# Side-chain swaps in an antibody Fv against a DUF2442 protein

The target was a DUF2442 domain-containing protein from Accumulibacter sp.

Target sequence: MDWEVLEARVLEHGRFHVKFADGLEGTVRFAPTAYRGVFAKLRDPEMFRQLYVNGYFVTWPGELDLAPDAMHHFIKESGEWLLQ

Starting Fv, with each chain numbered sequentially: VH: EVQLQESGPSLVKPSQTLSLTCSVTGDSFGPDDWSWIRKFPGNKLEYMGYITYPGDTEYHPSLKSRISITRDTSKNQHYLQLSSVTTEDTATYYCANDMGTYWGEGTLVTVSA VL: DIVLTQSPATLSVTPGDSVSLSCRASQSVDDNLHWYQQKSHESPRLLIKYATQSISGIPSRFSGSGSGTDFTLSINSVETEDFGMYFCQQMDDWPLTFGGGTKLEIK

Co-folded model of the target and the binder:
């Protein structure tokens, strides 16, 4: 699928780069308001740096998955997915 | 080995803007988020807000109309501006990193006519 | 805002006593609760993160327990350097908030 994630790399706390199977690349960025509920622990830089690609999507320990199709959509539209 | 130090005036008049600088020194690997916290007389702590490494901010709702947190990454400094101060803003002001593993020494700011 | 209620407000003990400090949240904060110590004329010092996790450099006599709304900081065999203020802080939802503190003092 177009939105299969191949690689993800932390740039800084709250921001990572992603590359998709179709060659699309871009960034995902967490606004401060995103660190709530299941994502509250990602306010911790040590937790944030533990992101990895699980099969075809980005996740963190504790099954904190990001939807690859939404990620692909926003990066295709503007180069960045800002999570709020 | 990371060290934070607050600097700025210790006395500010009502209606003026309180301006503080936090200087970060030592070996700092990777970006971090920087926070301002204040401690009122009577030991009440308030998390005022923070700035992320990319530059996004989040402010306590009660301060949102008069607070600004900014940074200069080339100087390893971040700044607090609190406008229209009153005597109720008298507090010890601390800078810290987001998770609170590093804190500055704190600076007492008194707002008095 | 999430309110953290700490009890007791003051705890008077003799060195060597073991004590427990309570922090209760007005809604669940899961394990996103942290404990700080602040001695006179010092900055706050992180003691416990995520309710139960130890911090490098903090004496093992400090431990944390609880989740959800009810949390405890335990100090096994209080030492003279432990007297001061203790604060809990939640990082589950904005604004981030602190408890009102417990003063640990010599009896």
């Amino acid at each position: 699928m177009d939105w299969e994630v191949l690689e993800a790399r932390v740039l800084e706390h709250g921001r990572f780069h992603v590359k998709f199977a179709d060659g699309l690349e871009g960034t995902v960025r967490f606004a401060p308001t995103a660190y709530r509920g299941v994502f509250a622990k990602l306010r911790d830089p040590e937790m944030f740096r533990q992101l990895y690609v699980n099969g075809y999507f980005v996740t963190w320990p504790g099954e904190l998955d990001l939807a690859p199709d939404a990620m692909h959509h926003f990066i295709k539209e503007s180069g960045e997915w800002l999570l709020q | 080995e990371v060290q934070l130090q607050e600097s700025g005036p210790s006395l500010v008049k009502p209606s003026q803007t309180l301006s503080l600088t936090c200087s970060v020194t030592g070996d700092s690997f990777g970006p971090d988020d920087w926070s301002w916290i204040r401690k009122f007389p009577g030991n009440k702590l308030e998390y005022m807000g923070y700035i992320t490494y990319p530059g996004d901010t989040e402010y306590h709702p009660s301060l949102k109309s008069r607070i600004s947190i900014t940074r200069d990454t080339s100087k390893n400094q971040h700044y607090l501006q609190l406008s229209s101060v009153t005597t109720e803003d008298t507090a010890t002001y601390y800078c810290a990193n987001d998770m609170g593993t590093y804190w500055g020494e704190g600076t007492l700011v008194t707002v008095s006519a | 805002d999430i309110v953290l209620t700490q009890s007791p407000a003051t705890l008077s003990v003799t060195p060597g006593d073991s004590v427990s400090l309570s922090c209760r949240a007005s809604q669940s904060v899961d394990d996103n609760l942290h404990w700080y110590q602040q001695k006179s004329h010092e900055s706050p010092r992180l003691l416990i993160k995520y309710a139960t996790q130890s911090i490098s450099g903090i004496p093992s006599r400090f431990s944390g327990s609880g989740s959800g709304t009810d949390f405890t900081l335990s100090i096994n065999s209080v030492e003279t350097e432990d007297f001061g203020m203790y604060f809990c802080q939640q990082m589950d939802d904005w604004p981030l908030t602190f408890g009102g503190g417990t003063k640990l003092e010599i009896k």

Nothing here was measured: all structures and effects on binding are computed predictions.

## Trial 1: heavy Met99 to Gly, light Asn32 to Ser

These two swaps were predicted to weaken binding relative to the starting design, which remained the baseline. Heavy Met99 had rested against target Asp44, whereas Gly, lacking a side chain, found no lasting partner. Light Asn32 had hydrogen-bonded to target Lys41, which the shorter Ser hardly reached. Either loss could have been responsible.

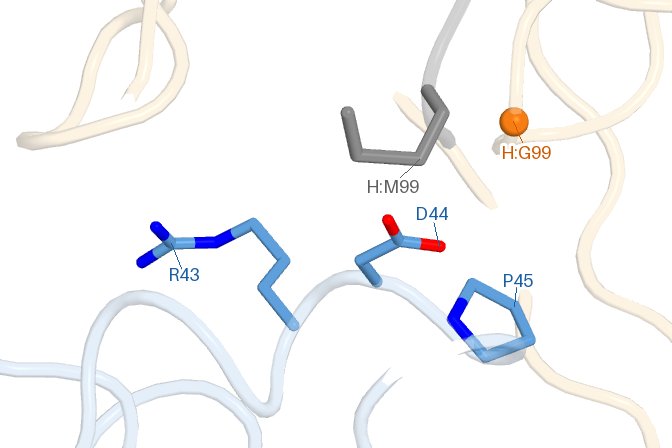
Heavy Met99 (gray) to Gly (orange), beside target Arg43, Asp44 and Pro45 (blue). Throughout, dashed lines are the polar contacts of just the one model drawn; a bond that most other predictions lack is treated as absent in the text.

## Trial 2: heavy Pro54 to Glu, light Tyr50 to Glu

This pair was predicted to be very damaging and was dropped. Heavy Pro54 had touched target Glu12, while light Tyr50 had lain against target Lys41, Asp44 and Met47, hydrogen-bonding to Asp44. The variant could not be placed reliably. Both swaps put an acid where the baseline faced an acid, so repulsion was a plausible cause.

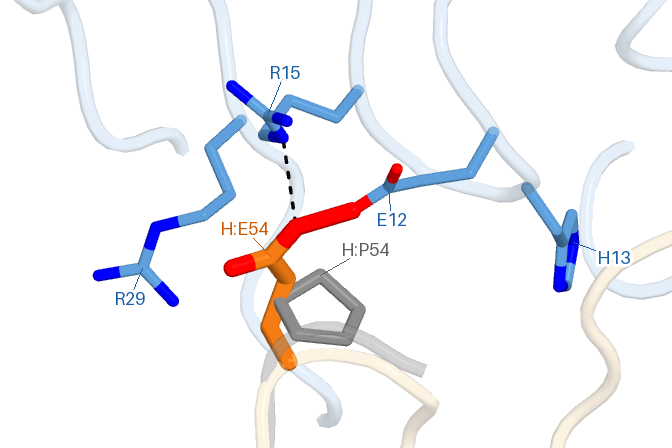
Heavy Pro54 to Glu, with target Glu12, His13, Arg15 and Arg29.

## Trial 3: heavy Pro54 to Ser, light Met91 to Phe

Together these were predicted to strengthen binding, and both entered the baseline. Heavy Ser54 traded proline's contact with target Glu12 for a hydrogen bond to target Arg15, a natural partner for a hydroxyl. Light Phe91 kept the backbone hydrogen bond to target Arg43 but lost methionine's packing there. Heavy Tyr50 and Met99 now met that arginine, and heavy Asp98 reached target Pro45. Neither swap could be credited alone.

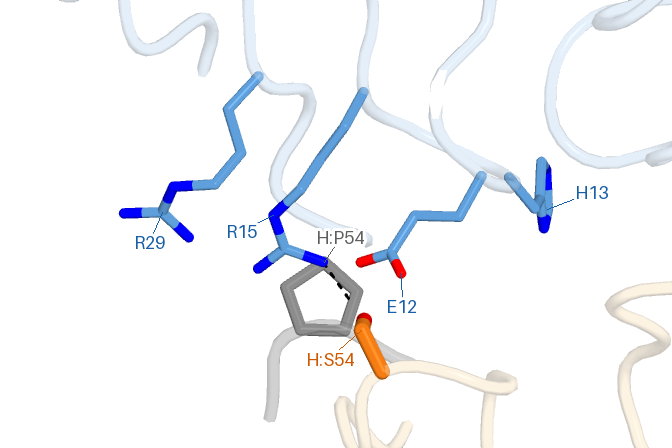
Heavy Pro54 to Ser, with target Glu12, His13, Arg15 and Arg29.

## Trial 4: heavy Tyr50 to Arg, light Asp93 to Asn

Predicted binding weakened, so the baseline stood. Like the tyrosine, heavy Arg50 lay against target Arg43, and it added contact with target Tyr35 and a hydrogen bond to the target Pro32 backbone. However, it brought two positive charges together, while neutral light Asn93 gave up a salt bridge to target Arg36. Those costs may have outweighed the gains, which included a salt bridge from heavy Asp98 to target Arg43.

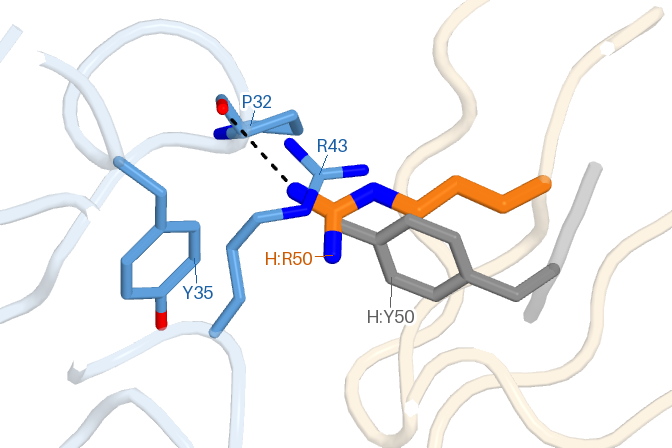
Heavy Tyr50 to Arg, near target Pro32, Tyr35 and Arg43.

## Trial 5: heavy Asp33 to Tyr, heavy Ser54 to Tyr, light Trp94 to Phe

The trio was predicted to weaken binding greatly and was discarded. Heavy Asp33 had hydrogen-bonded to target His13 and touched target Pro45, and heavy Ser54 had bonded to target Arg15. Light Trp94 had only grazed the target. No trustworthy complex emerged, but two small polar groups had given way to rings that may not have fitted.

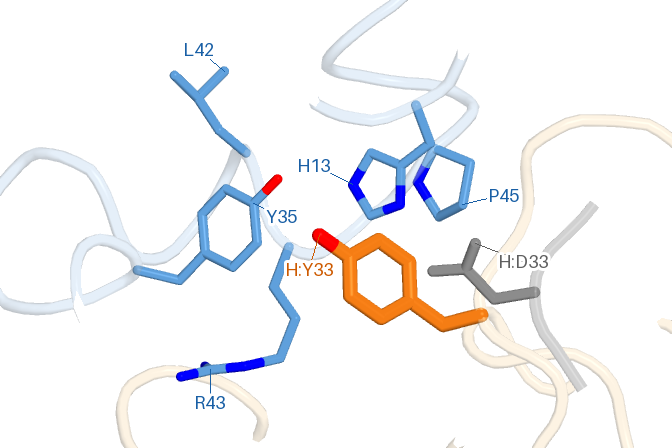
Heavy Asp33 to Tyr, overlaid on the baseline pose, near target His13, Tyr35 and Pro45.

## Trial 6: heavy Thr57 to Tyr

This single swap was predicted to be advantageous and was carried forward. Old and new side chains alike only brushed target Pro32. Elsewhere, target Arg43 lost its backbone hydrogen bond with light Phe91 and its contact with light Leu96. The contacts therefore did not explain the gain.

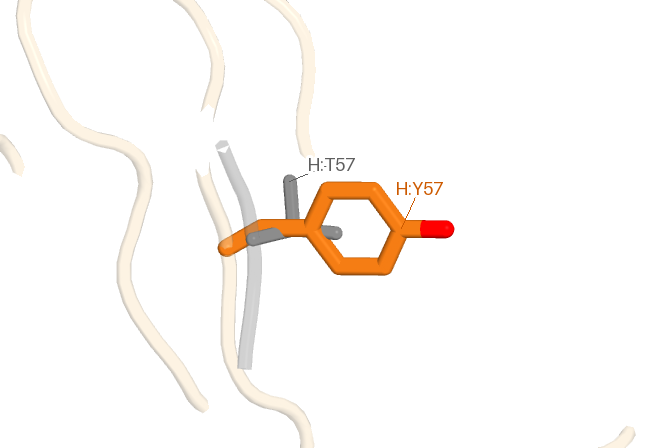
Heavy Thr57 to Tyr, with no target residue near enough to draw.

## Trial 7: heavy Ser54 to Gly, heavy Met99 to Val, light Phe91 to Leu

Stronger binding was predicted, and all three swaps joined the baseline. Heavy Gly54 lost the hydrogen bond to target Arg15 and just skimmed target Glu12. Heavy Val99 sat against target Asp44, whereas Met had met target Arg43. Light Leu91, like Phe, made only glancing contact.

Each side chain had shrunk, which perhaps eased the fit. The contacts gave no clear reason, though, particularly as heavy Asp98 now lay near the like charge of target Asp44.

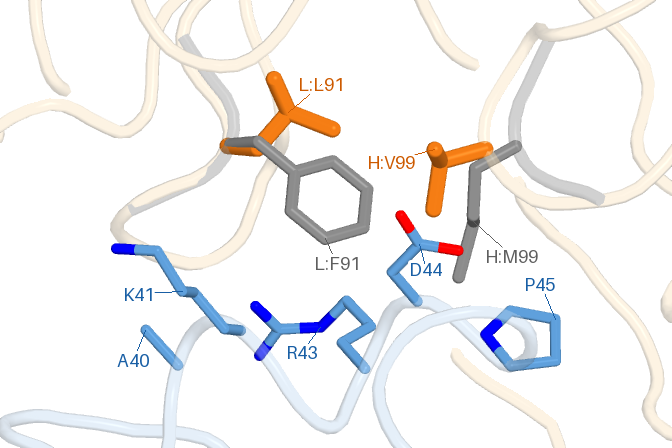
Heavy Met99 to Val and light Phe91 to Leu, with target Ala40, Lys41, Arg43, Asp44 and Pro45.

## Trial 8: heavy Asp33 to Tyr, heavy Gly54 to Tyr, heavy Glu58 to Tyr

The three tyrosines were predicted to be highly damaging, and none was kept. The Fv shifted on the target. Heavy Tyr33 met target Pro32 instead of His13, and heavy Tyr58 touched target Thr33 without replacing glutamate's salt bridge to target Arg43. Heavy Tyr54 gained a hydrogen bond to target Glu12 and contact with Arg29, but the new interactions apparently could not replace the lost polar anchors.

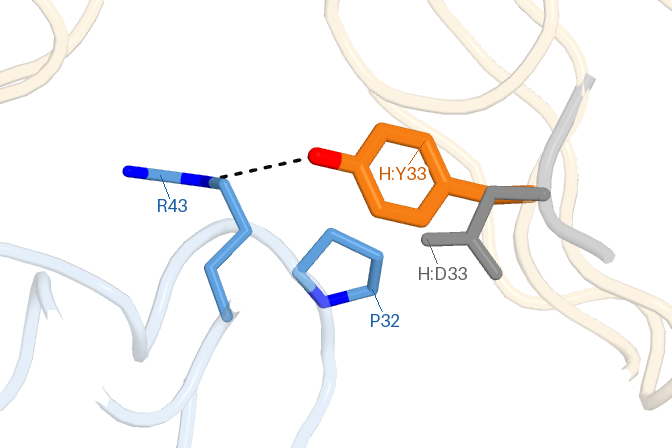
Heavy Asp33 to Tyr, with the old binder overlaid on the new pose, near target Pro32 and Arg43.

## Trial 9: heavy Gly54 to Tyr, light Trp94 to Phe

Predicted binding fell sharply, leaving the baseline unchanged. Heavy Tyr54 pressed against target Glu12, which Gly had scarcely reached. Light Trp94 by now lay against target Arg43, and the smaller Phe largely lost that contact. A broad indole ring suits arginine's flat, charged end, but this trial could not separate that loss from the added heavy-chain bulk.

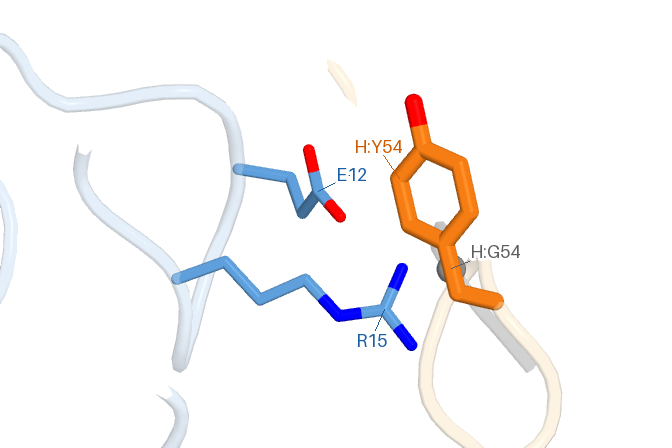
Heavy Gly54 to Tyr, beside target Glu12 and Arg15.

## Trial 10: heavy Glu58 to Tyr, heavy Val99 to Met

This combination was predicted to weaken binding severely and was set aside. Heavy Glu58 had touched target Pro32 and paired with target Arg43, while heavy Val99 had met target Asp44. The variant had no dependable pose. Since earlier baselines had accommodated heavy Met99, removing the acid seemed the likelier cause.

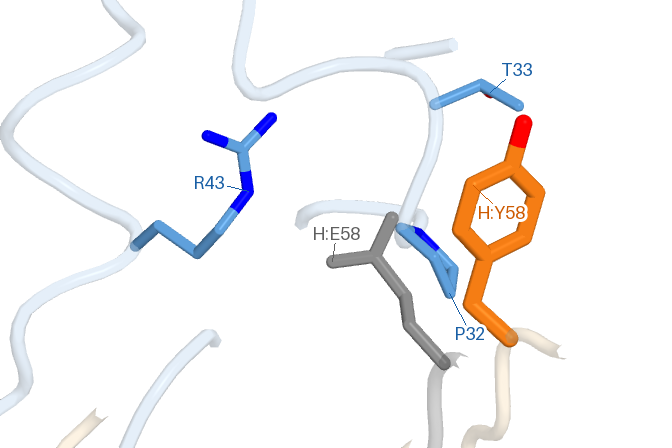
Heavy Glu58 to Tyr, with target Pro32, Thr33 and Arg43.

## Trial 11: heavy Gly54 to Tyr, heavy Glu58 to Tyr

Much weaker binding was predicted for this pair, so the baseline held. In a shifted pose, heavy Tyr54 lay against target Glu12 and Arg29, and heavy Tyr58 against target Pro32 and Thr33. The salt bridge to target Arg43 vanished, as did heavy Asp33's packing with target His13 and Pro45. The rings seemed to gain their contacts at the expense of the wider fit.

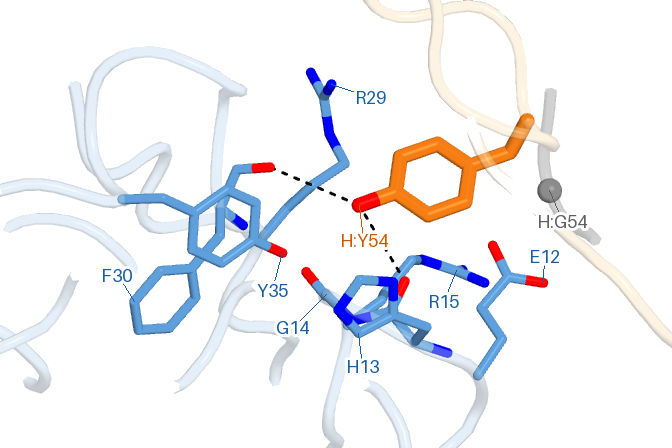
Heavy Gly54 to Tyr, among target residues including Glu12, His13, Arg15 and Arg29.

## Trial 12: heavy Asp56 to Asn, light Tyr50 to Ser, light Asp92 to Glu

These swaps were predicted to be very damaging and went no further. Heavy Asp56 had rested on target Pro32, and light Asp92 had been peripheral. Light Tyr50 had spanned target Lys41 and Met47 while hydrogen-bonding to Asp44, a reach that serine probably could not match. Without a reliable model of the variant complex, the blame remained uncertain.

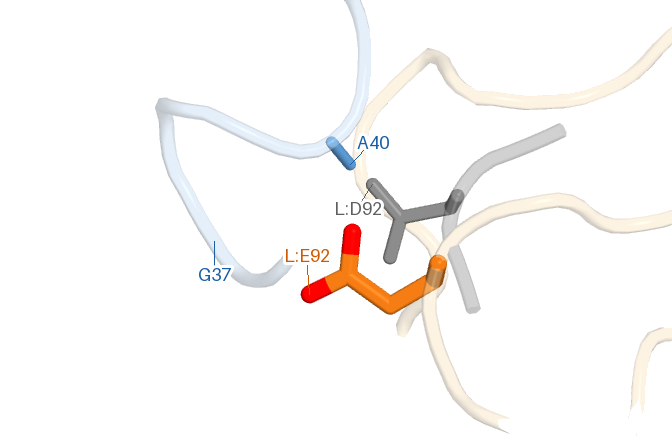
Light Asp92 to Glu, near target Gly37 and Ala40.

## Trial 13: heavy Asp33 to Tyr

On its own, this swap was predicted to weaken binding greatly, and Asp stayed. The aspartate had hydrogen-bonded to target His13 and nestled against it and Pro45. With Tyr, the Fv took a different pose, in which the new residue touched target Pro32 and Tyr35 and hydrogen-bonded to Tyr35 and the Phe30 backbone. This suggested that the short acid helped set the Fv's orientation.

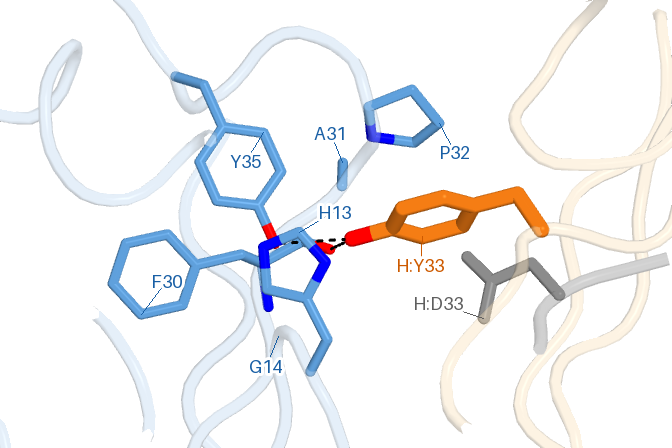
Heavy Asp33 to Tyr, with the old binder overlaid on the new pose, near target His13, Phe30, Pro32 and Tyr35.

## Trial 14: heavy Gly54 to Tyr

The lone swap was predicted to be severely damaging and was not adopted. Where Gly had hardly touched the target, Tyr hydrogen-bonded to target Glu12 and lay against it and Arg15, so the contacts did not account for the loss. Pro, Ser and Gly had all served in baselines, whereas every variant with Glu or Tyr here fared much worse, hinting at limited room in this loop.

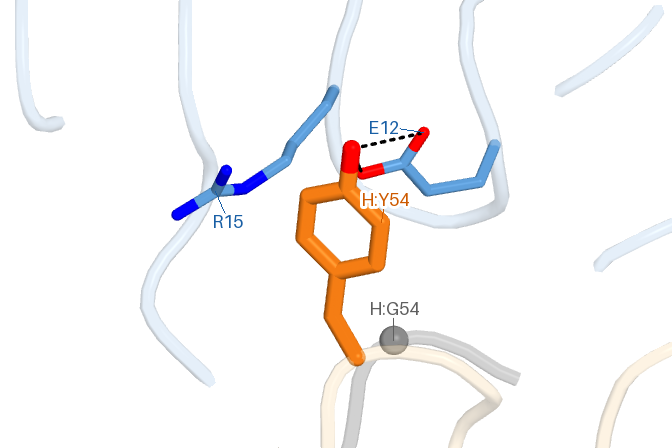
Heavy Gly54 to Tyr, next to target Glu12 and Arg15.

## Trial 15: heavy Glu58 to Gln, heavy Asp98 to Leu, light Tyr50 to Arg

This set was predicted to weaken binding, and the baseline was retained. Heavy Gln58 still touched target Pro32 but lacked the charge to pair with Arg43. Heavy Leu98 removed an acid near target Asp44 and met Arg43 instead of Pro45. Light Arg50 kept contact with target Lys41 but lost Met47 and the hydrogen bond to Asp44.

Light Lys49 gained a salt bridge to target Asp44, yet light Asn32 lost its hydrogen bond and light Trp94 its packing. Any relief from repulsion apparently did not cover the losses.

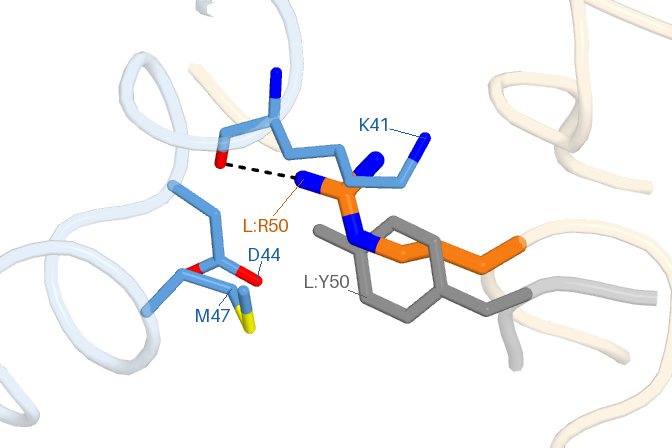
Light Tyr50 to Arg, with target Lys41, Asp44 and Met47.

## The resulting design

The best design came from trial 7 and was predicted to bind far more strongly than the start, through a confidently modelled interface. It carried heavy Pro54 to Gly, heavy Thr57 to Tyr, heavy Met99 to Val and light Met91 to Leu.

Its sequence: VH: EVQLQESGPSLVKPSQTLSLTCSVTGDSFGPDDWSWIRKFPGNKLEYMGYITYGGDYEYHPSLKSRISITRDTSKNQHYLQLSSVTTEDTATYYCANDVGTYWGEGTLVTVSA VL: DIVLTQSPATLSVTPGDSVSLSCRASQSVDDNLHWYQQKSHESPRLLIKYATQSISGIPSRFSGSGSGTDFTLSINSVETEDFGMYFCQQLDDWPLTFGGGTKLEIK

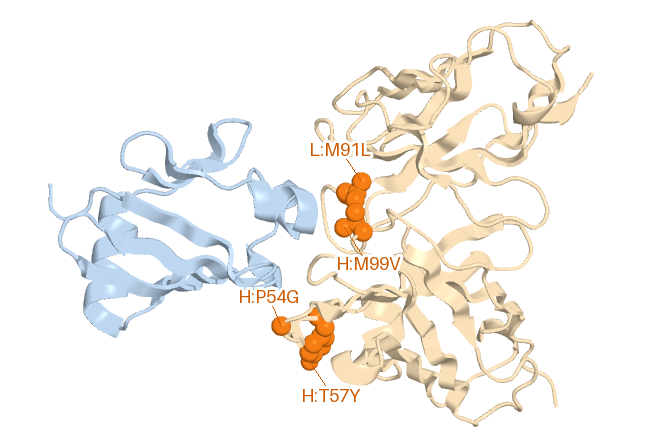
The whole complex, with the target pale blue, the binder pale orange and side chains changed from the start as orange spheres.

## What this target wanted from a binder

The predictions favored a short acid at heavy 33 facing target His13, and acids at heavy 58 and light 31 pairing with target Arg43 and Lys41, respectively. They also favored designs with aromatics at heavy 50 and light 94 against target Arg43, light Asn32 bonded to target Lys41, and light Tyr50 across target Lys41, Asp44 and Met47. Of these positions, only heavy 33 was tested alone.

Around that core, they favored a small residue at heavy 54 and Tyr at heavy 57, with heavy Val99 and light Leu91 supported only as part of a group. They argued most clearly against Tyr at heavy 33 or 54, even when it made new hydrogen bonds. Combined swaps also warned against removing the charge at heavy 58, replacing light Tyr50, or putting Arg at heavy 50 beside target Arg43.